# A nanobody against TusB, one side chain at a time

The target is sulfurtransferase complex subunit TusB from Gammaproteobacteria.

Target sequence: MSSLHTISRSSQHELLQACLKIINPGDEILFIEDGVYYCCDKKSLSLISRDNYVYGLREDLVARGLRDKQDALVEVVGYHKFVELTVQHSKTVSWF

Starting nanobody, numbered sequentially along the chain: EVQLVESGGGLVQPGGSLRLSCAASGFTSERSGMSWVRQAPGKGLEWIGRINYAGYAKYNPSLKSLVTISRDNSKNTLYLQMNSLRAEDTATYYCATSEYNDYDDWDFDYWGQGTTVTVSS

In silico complex, binder last:
Amino acid sequence: MSSLHTISRSSQHELLQACLKIINPGDEILFIEDGVYYCCDKKSLSLISRDNYVYGLREDLVARGLRDKQDALVEVVGYHKFVELTVQHSKTVSWF
Amino acid sequence: EVQLVESGGGLVQPGGSLRLSCAASGFTSERSGMSWVRQAPGKGLEWIGRINYAGYAKYNPSLKSLVTISRDNSKNTLYLQMNSLRAEDTATYYCATSEYNDYDDWDFDYWGQGTTVTVSS
């Protein structure tokens, strides 16, 4: 049983750190909307365990001029894969 | 031009272990994730797992206990370690990747020729 964590803001509320306090092995992280700025934040991304795969939404990266600037830890996915991820996990947890 | 070459296949006894390699060349500045896929005789393709450039891996849940994926970025080489092999694991094993760093389980631009693993029973 695993969760998909969506992170939609990159504000000073430290949403990723809050997510990491409760994340379980096998959970996955998807950055969307303004959360995609985390995809370029190597320091924050380095806190993510190797047990948690990480994605950034292509449409949101492109809209912000960040496509191809994301860290190697982050895999870029489109809406089709986003839908698949929500089905593959038993819960989706939104962080905003 | 991107080229993928698998090696390390062969005959192995049930319960045995095998490590497959995939040598990649021709990549430019893109640091794509890489996947392993297999096809048993007379069957369709089965996704095994994927590893991103940073070394984070995910697996087909039904195969997770059997396989480990790793990579050596200095050699552009992908590895598949398989343990506790069974007759059902007899297949041709392929590595695959995309030209863009976009991930979809089955949307691969480049495939290797495959390496055959036979598990005797």
């Amino acid at each position: 049983m695993s969760s998909l964590h969506t992170i939609s803001r990159s504000s000073q509320h430290e949403l990723l750190q809050a997510c990491l306090k409760i994340i379980n092995p096998g959970d996955e992280i998807l950055f969307i909307e303004d959360g995609v700025y985390y995809c370029c934040d190597k320091k924050s991304l380095s806190l993510i365990s190797r047990d948690n795969y990480v994605y950034g939404l292509r449409e949101d990266l492109v809209a912000r001029g960040l496509r191809d600037k994301q860290d190697a830890l982050v895999e870029v996915v489109g809406y089709h894969k986003f839908v698949e991820l929500t089905v593959q996990h038993s819960k989706t947890v939104s962080w905003f | 031009e991107v080229q993928l070459v698998e090696s390390g296949g062969g005959l192995v006894q049930p319960g045995g272990s095998l490590r497959l390699s995939c040598a990649a060349s021709g990549f430019t500045s893109e640091r794509s994730g890489m996947s392993w896929v297999r096809q048993a005789p007379g069957k369709g393709l089965e996704w095994i797992g994927r590893i991103n450039y940073a070394g984070y891996a995910k697996y087909n849940p039904s195969l997770k206990s059997l396989v480990t994926i790793s990579r050596d970025n200095s050699k552009n080489t992908l590895y598949l370690q398989m343990n506790s092999l069974r007759a059902e694991d007899t297949a041709t094993y392929y590595c695959a990747t995309s030209e863009y760093n976009d991930y979809d389980d089955w949307d691969f631009d480049y495939w290797g020729q495959g390496t055959t693993v036979t598990v005797s029973s």

Every structure and binding outcome described here comes from computation, not from experimental measurement.

## The surface around target Glu75 and Tyr55

The first candidate carries the binder swap Tyr103→Phe in CDR3, and its predicted affinity is lower than that of the starting design. Tyrosine lies against target Tyr55, Glu75, Val77 and Lys81, and shares a main-chain hydrogen bond with target Val76. Phenylalanine keeps all of this except the Val77 contact, and small gains elsewhere do not compensate. The full tyrosine side chain seems to fit this patch better. The starting design remains the parent, the best design so far and the basis for the next swap.

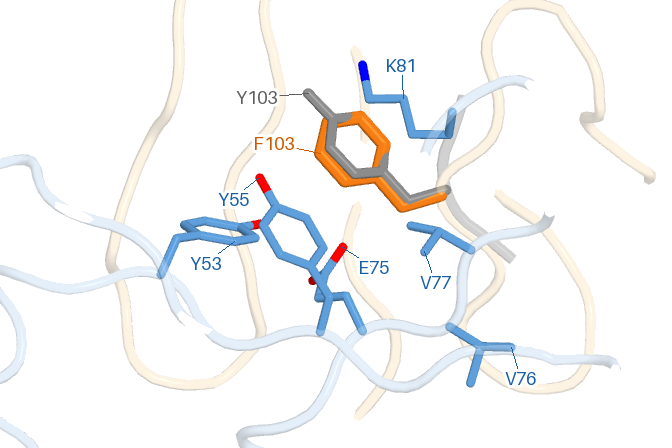
Tyr103→Phe, with the old side chain in gray, the new one in orange and target residues, including Tyr55, Val77 and Lys81, in blue. The close-ups each come from a single predicted structure, whose polar contacts are dashed; the text goes by what most predictions agree on, which may be fewer bonds.

Arg50→Lys, in the binder's CDR2, is computed to be unfavorable. Arginine both rests against target Glu75 and forms a salt bridge with it. Lysine preserves the bridge but leans on target Tyr53 instead and brings its charge near target Lys81, while binder Asn52 loses its packing. Positive charge alone apparently cannot replace the broad, flat guanidinium group.

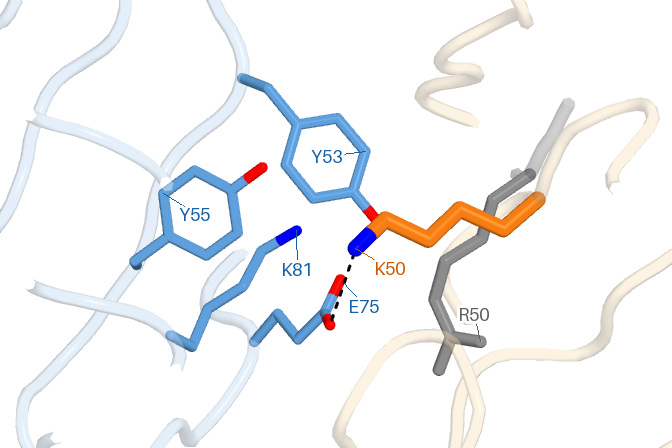
Arg50→Lys beside target Tyr53, Tyr55, Glu75 and Lys81.

Further along CDR2, Lys58→Phe is predicted to be strongly deleterious. The lysine forms a salt bridge with target Glu28, hydrogen-bonds to target Tyr55 and lies along target Tyr53. The candidate cannot be placed reliably on the target, so its contacts are unknown, but a phenyl ring could supply neither polar interaction.

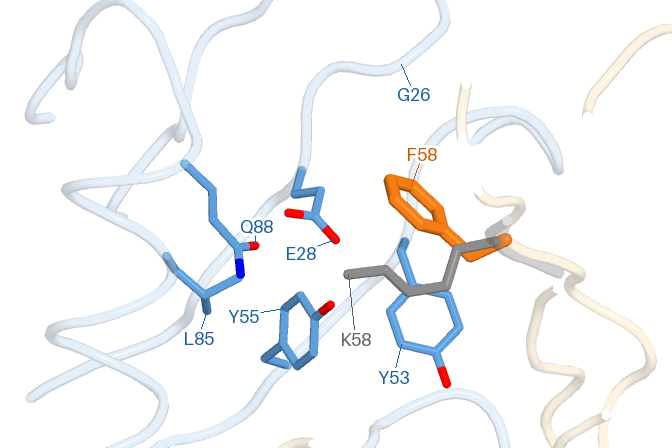
Lys58→Phe with target residues including Glu28, Tyr53 and Tyr55.

In CDR1, Gly33→Phe is expected to reduce affinity sharply. The glycine backbone hydrogen-bonds to target Glu75, whereas phenylalanine only presses against that residue. Binder Asn52 also loses its packing against target Tyr53 and Glu75, and binder Tyr56 no longer rests on target Ile48. The added bulk probably prevents a close approach.

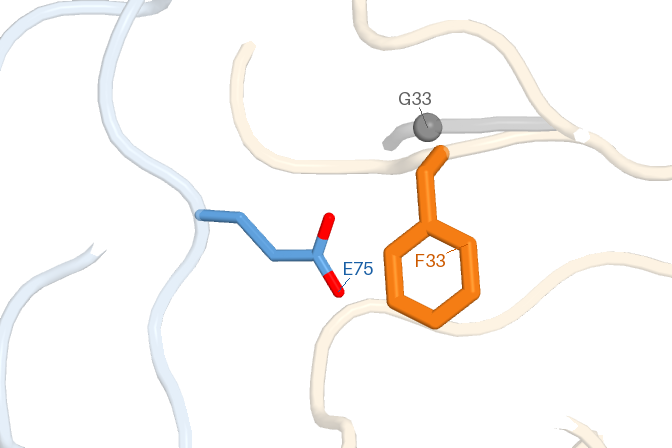
Gly33→Phe next to target Glu75.

## The target's Ile48–Tyr53 loop and its neighbors

With Tyr56→Leu in CDR2, predicted affinity is much lower. Tyrosine spreads across target Ile48, Ser49, Arg50, Tyr53 and Leu73, and hydrogen-bonds to the Ile48 backbone. Leucine reaches only target Arg50 and Tyr53, and binder Asn52 loses its hydrogen bond to target Leu73. A shorter side chain without a polar tip seems unable to span this loop.

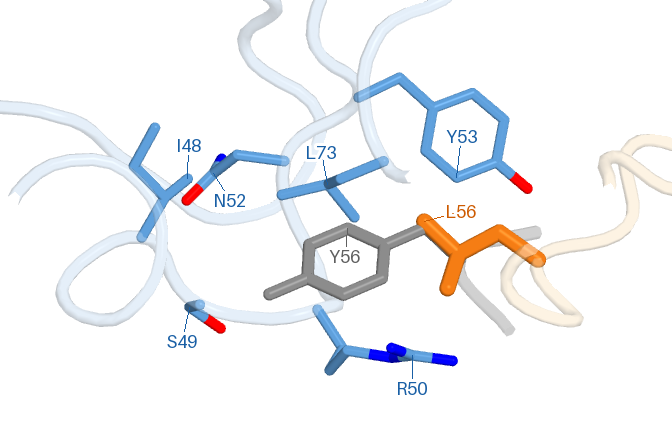
Tyr56→Leu among target Ile48, Ser49, Arg50, Asn52, Tyr53 and Leu73.

The CDR1 swap Gly33→His is computed to be highly unfavorable. Like phenylalanine, histidine trades the backbone hydrogen bond to target Glu75 for simple contact, and binder Arg50 and Asn52 stop packing against that glutamate. Since a polar ring also fares badly, size is the likelier problem.

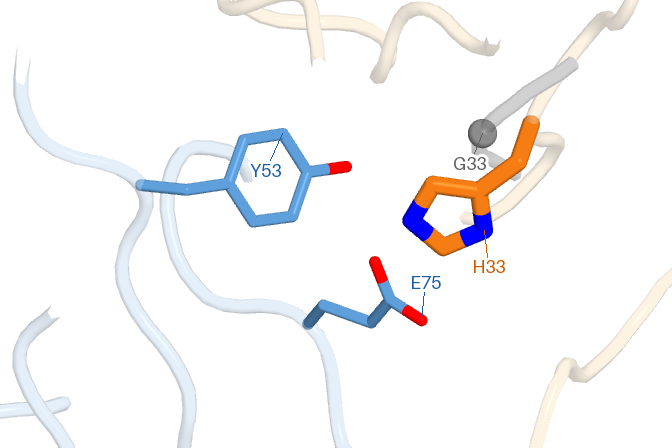
Gly33→His with target Tyr53 and Glu75.

Back in CDR3, Tyr103→Met is expected to reduce affinity greatly. Methionine retains the main-chain bond to target Val76 and still touches target Tyr55 and Glu75, but gives up target Val77 and Lys81. Phenylalanine keeps Lys81 and costs less, which suggests that both the ring and the hydroxyl of tyrosine contribute.

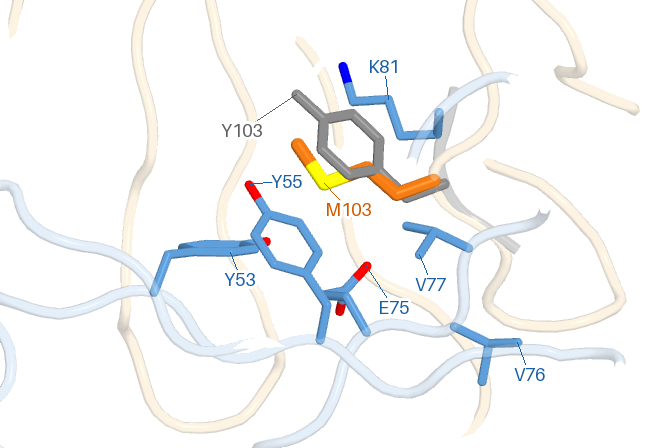
Tyr103→Met with target residues including Tyr55, Glu75, Val77 and Lys81.

Ala54→Val, in CDR2, is predicted to be beneficial. Alanine touches target Leu73 and makes a backbone hydrogen bond to target Arg50. Valine keeps both interactions and also reaches target Ala72, so its extra methyl groups plausibly cover more of a small nonpolar patch. This candidate becomes the parent.

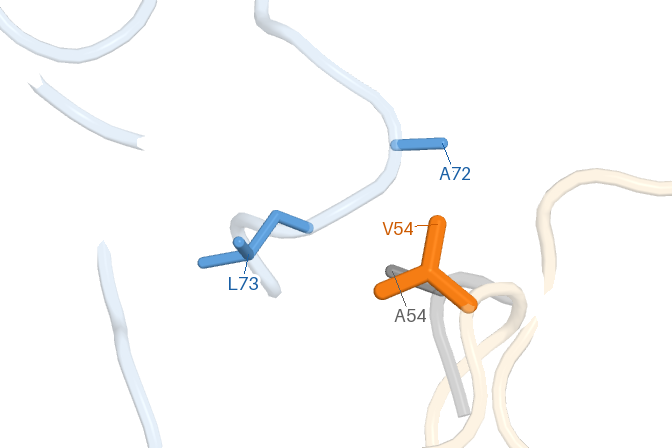
Ala54→Val beside target Ala72 and Leu73.

On the Val54 parent, the CDR2 swap Arg50→Trp gives a far lower predicted affinity. No dependable model of the complex emerges. Tryptophan cannot reproduce arginine's salt bridge with target Glu75, and together with the lysine result this suggests that the position needs both charge and shape.

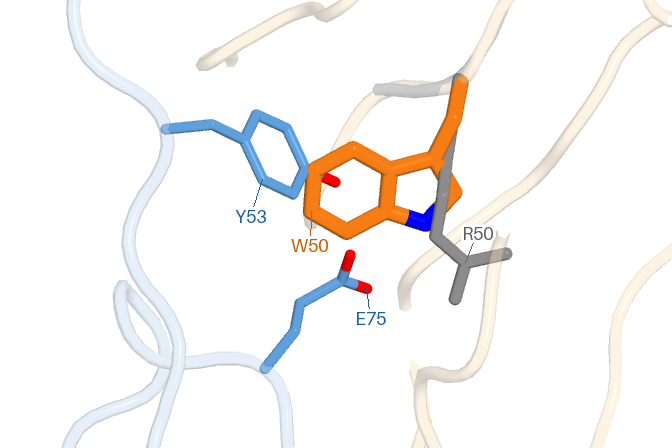
Arg50→Trp, laid onto the parent's pose, with target Tyr53 and Glu75.

Tyr56→Arg, also in CDR2, is predicted to be strongly deleterious. Arginine hydrogen-bonds to the backbone of target Ile48, Ser49 and Asn52, but lacks tyrosine's packing against Ile48 and Ser49 and puts a positive charge near target Arg50. Binder Val54 loses its backbone bond to that arginine, and binder Asn52 and Tyr53 lose some packing. The added hydrogen bonds apparently do not repay the poorer fit.

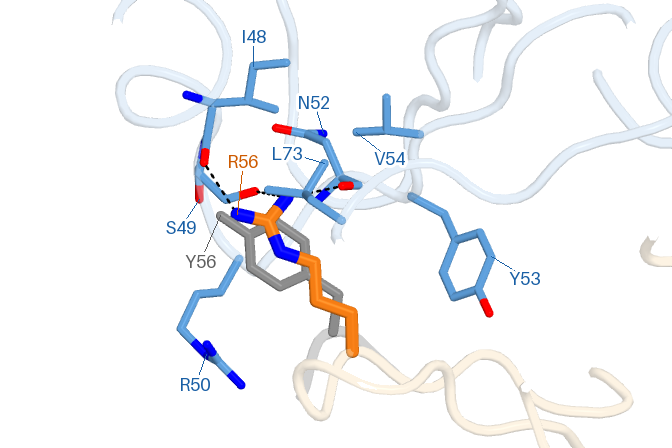
Tyr56→Arg with target residues including Ile48, Ser49, Arg50 and Asn52.

The next candidate, with Asn52→Gln in CDR2, is computed to be very unfavorable. The parent's asparagine nestles against target Tyr53 and Glu75, with a backbone hydrogen bond to Tyr53 and a hydrogen bond to the main chain of target Leu73. The binding geometry with glutamine is too uncertain to interpret, though an extra methylene may be more than this snug site allows.

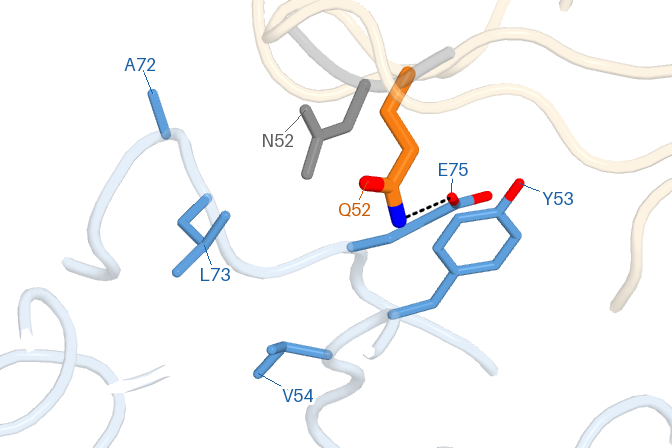
Asn52→Gln with target residues including Tyr53, Leu73 and Glu75.

## CDR3 along the target's Glu75–Val77 strand

Asp102→Phe, in CDR3, is expected to enhance affinity. Aspartate forms salt bridges with target Arg58 and Arg67. Phenylalanine gives these up and lies against target Arg58, Val76, Val77 and Gly78, while binder Asn101 gains a hydrogen bond to the backbone of target Val74. Surface salt bridges compete with water, so burying a ring here may be worth more. This candidate, carrying Val54 and Phe102, becomes the parent.

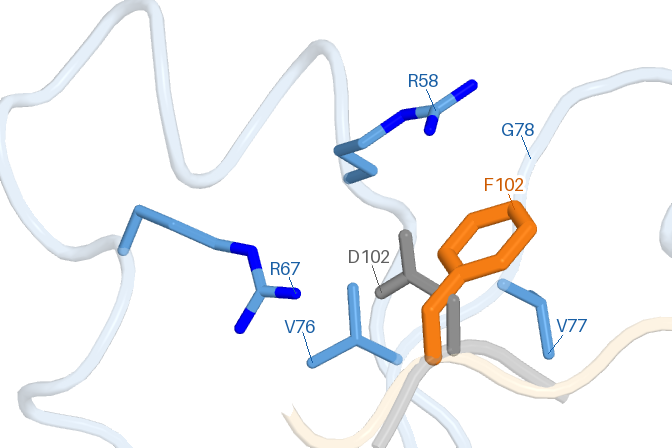
Asp102→Phe among target Arg58, Arg67, Val76, Val77 and Gly78.

For the adjacent swap Asn101→Ser, predicted affinity is much lower. Asparagine hydrogen-bonds to the backbone of target Val74 and pairs its own main chain with target Val76. Serine only grazes target Arg67 and Val76, and the bond between binder Gly33 and target Glu75 disappears too. Asparagine probably helps hold CDR3 in register with the strand.

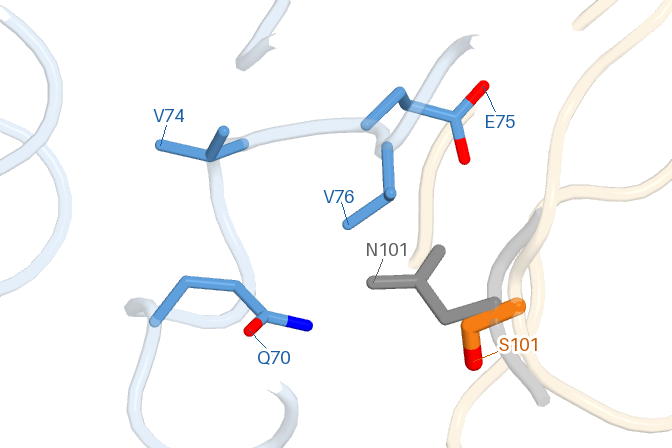
Asn101→Ser with target Gln70, Val74, Glu75 and Val76.

## Across the site, from target Ile48 to His80

In CDR2, Tyr56→Glu is predicted to be severely deleterious. The modelling yields no trustworthy arrangement of the complex. Glutamate might seem a natural partner for target Arg50, but it lacks the ring with which tyrosine covers the surrounding loop, and that probably matters more.

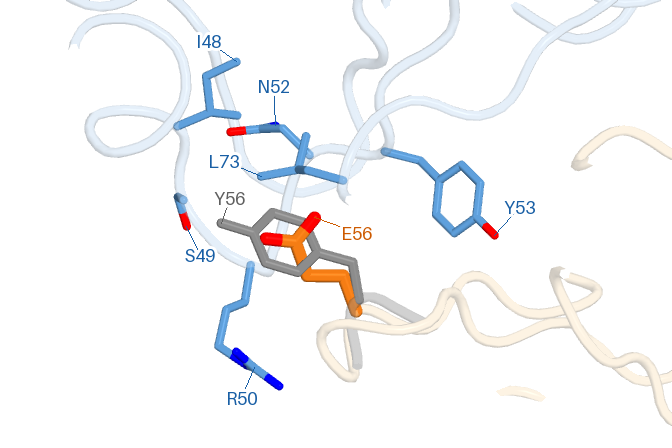
Tyr56→Glu, laid onto the parent's pose, with target residues including Ile48, Arg50 and Tyr53.

Gly33→Ile in CDR1 is expected to reduce affinity steeply. Side-chain contact again replaces the backbone hydrogen bond to target Glu75. Binder Arg50 gains a hydrogen bond to target Tyr55 but stops packing against Glu75, and binder Asn52 and Tyr56 also lose interactions. Aromatic, polar and branched side chains all appear to crowd this position.

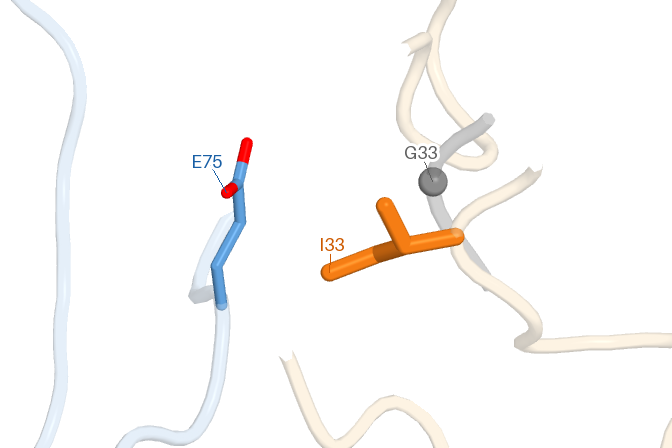
Gly33→Ile next to target Glu75.

The CDR3 charge reversal Asp104→Lys is computed to be highly unfavorable. Aspartate sits near the like charge of target Glu84, yet it touches and hydrogen-bonds to target His80. Lysine leaves His80 and meets Glu84 without forming a salt bridge, while binder Gly33, Asn52 and Tyr53 lose contacts. These losses seem to outweigh both the relief of repulsion and small gains elsewhere.

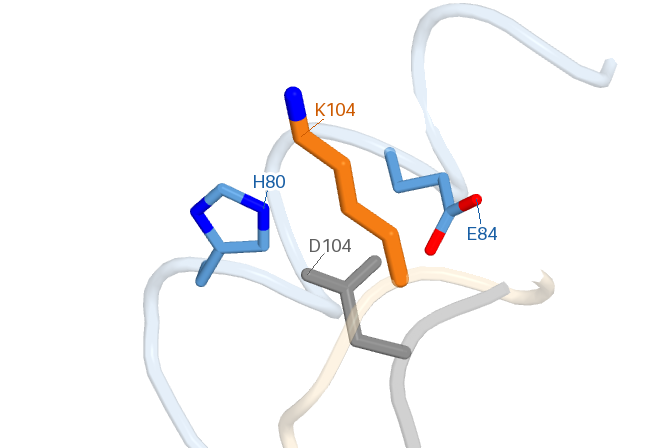
Asp104→Lys, with the parent laid onto the candidate's pose, beside target His80 and Glu84.

Tyr56→Arg, now made in CDR2 of the Phe102 parent, lowers predicted affinity. Arginine again bonds to the backbone of target Ile48, Ser49 and Asn52 while giving up tyrosine's packing against Ile48 and Ser49. This time its charge is not close to that of target Arg50 and neighboring contacts survive, which may explain the milder penalty. Tyrosine is kept.

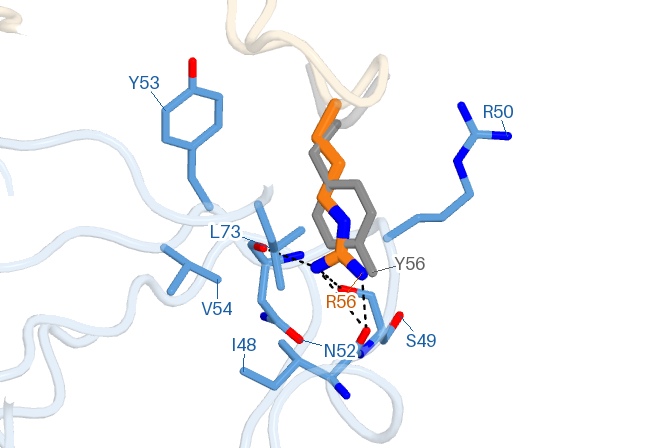
Tyr56→Arg with target residues including Ile48, Ser49, Asn52 and Tyr53.

## The whole interface

The best design combines Ala54→Val and Asp102→Phe. Its predicted affinity is far higher than that of the starting nanobody, and its interface is modelled with confidence.

Final sequence: EVQLVESGGGLVQPGGSLRLSCAASGFTSERSGMSWVRQAPGKGLEWIGRINYVGYAKYNPSLKSLVTISRDNSKNTLYLQMNSLRAEDTATYYCATSEYNFYDDWDFDYWGQGTTVTVSS

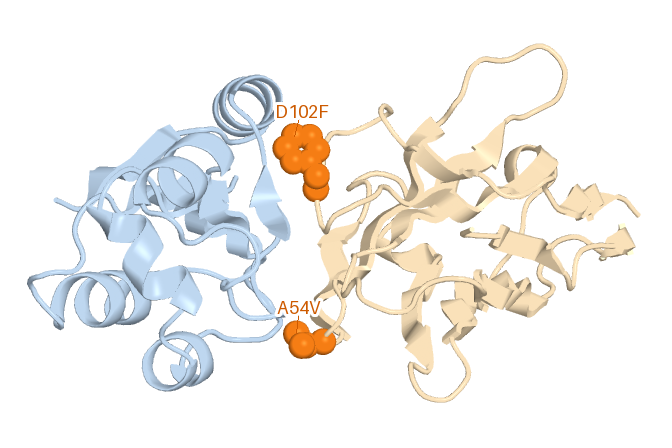
The final complex, with the target in pale blue, the binder in pale orange and the side chains from Ala54→Val and Asp102→Phe as orange spheres.

The predictions favor a binder that closely follows the target from Ala72 to Gly78. Around target Glu75, they prefer glycine at binder position 33 for a backbone hydrogen bond, arginine at 50 for a well-packed salt bridge and a compact asparagine at 52. Binder Asn101 and Tyr103 pair with the main chain of target Val76. On the flanks, binder Tyr56 covers the target's Ile48 loop, binder Lys58 pairs with target Glu28, and binder Asp104 hydrogen-bonds to target His80.

The computed gains come with added nonpolar contact: a small branched side chain at binder position 54, against target Ala72 and Leu73, and an aromatic ring at binder position 102, against target Arg58 and Val76 through Gly78. Within the binder, the predictions disfavor bulk at 33, aromatic rings in place of the positive charges at 50 and 58, charge reversal at 104, and every tested replacement of Tyr56 or Tyr103. Even conservative swaps at 50, 52 and 101 lower predicted affinity, which suggests that these polar contacts depend on side-chain length and shape as well as chemistry.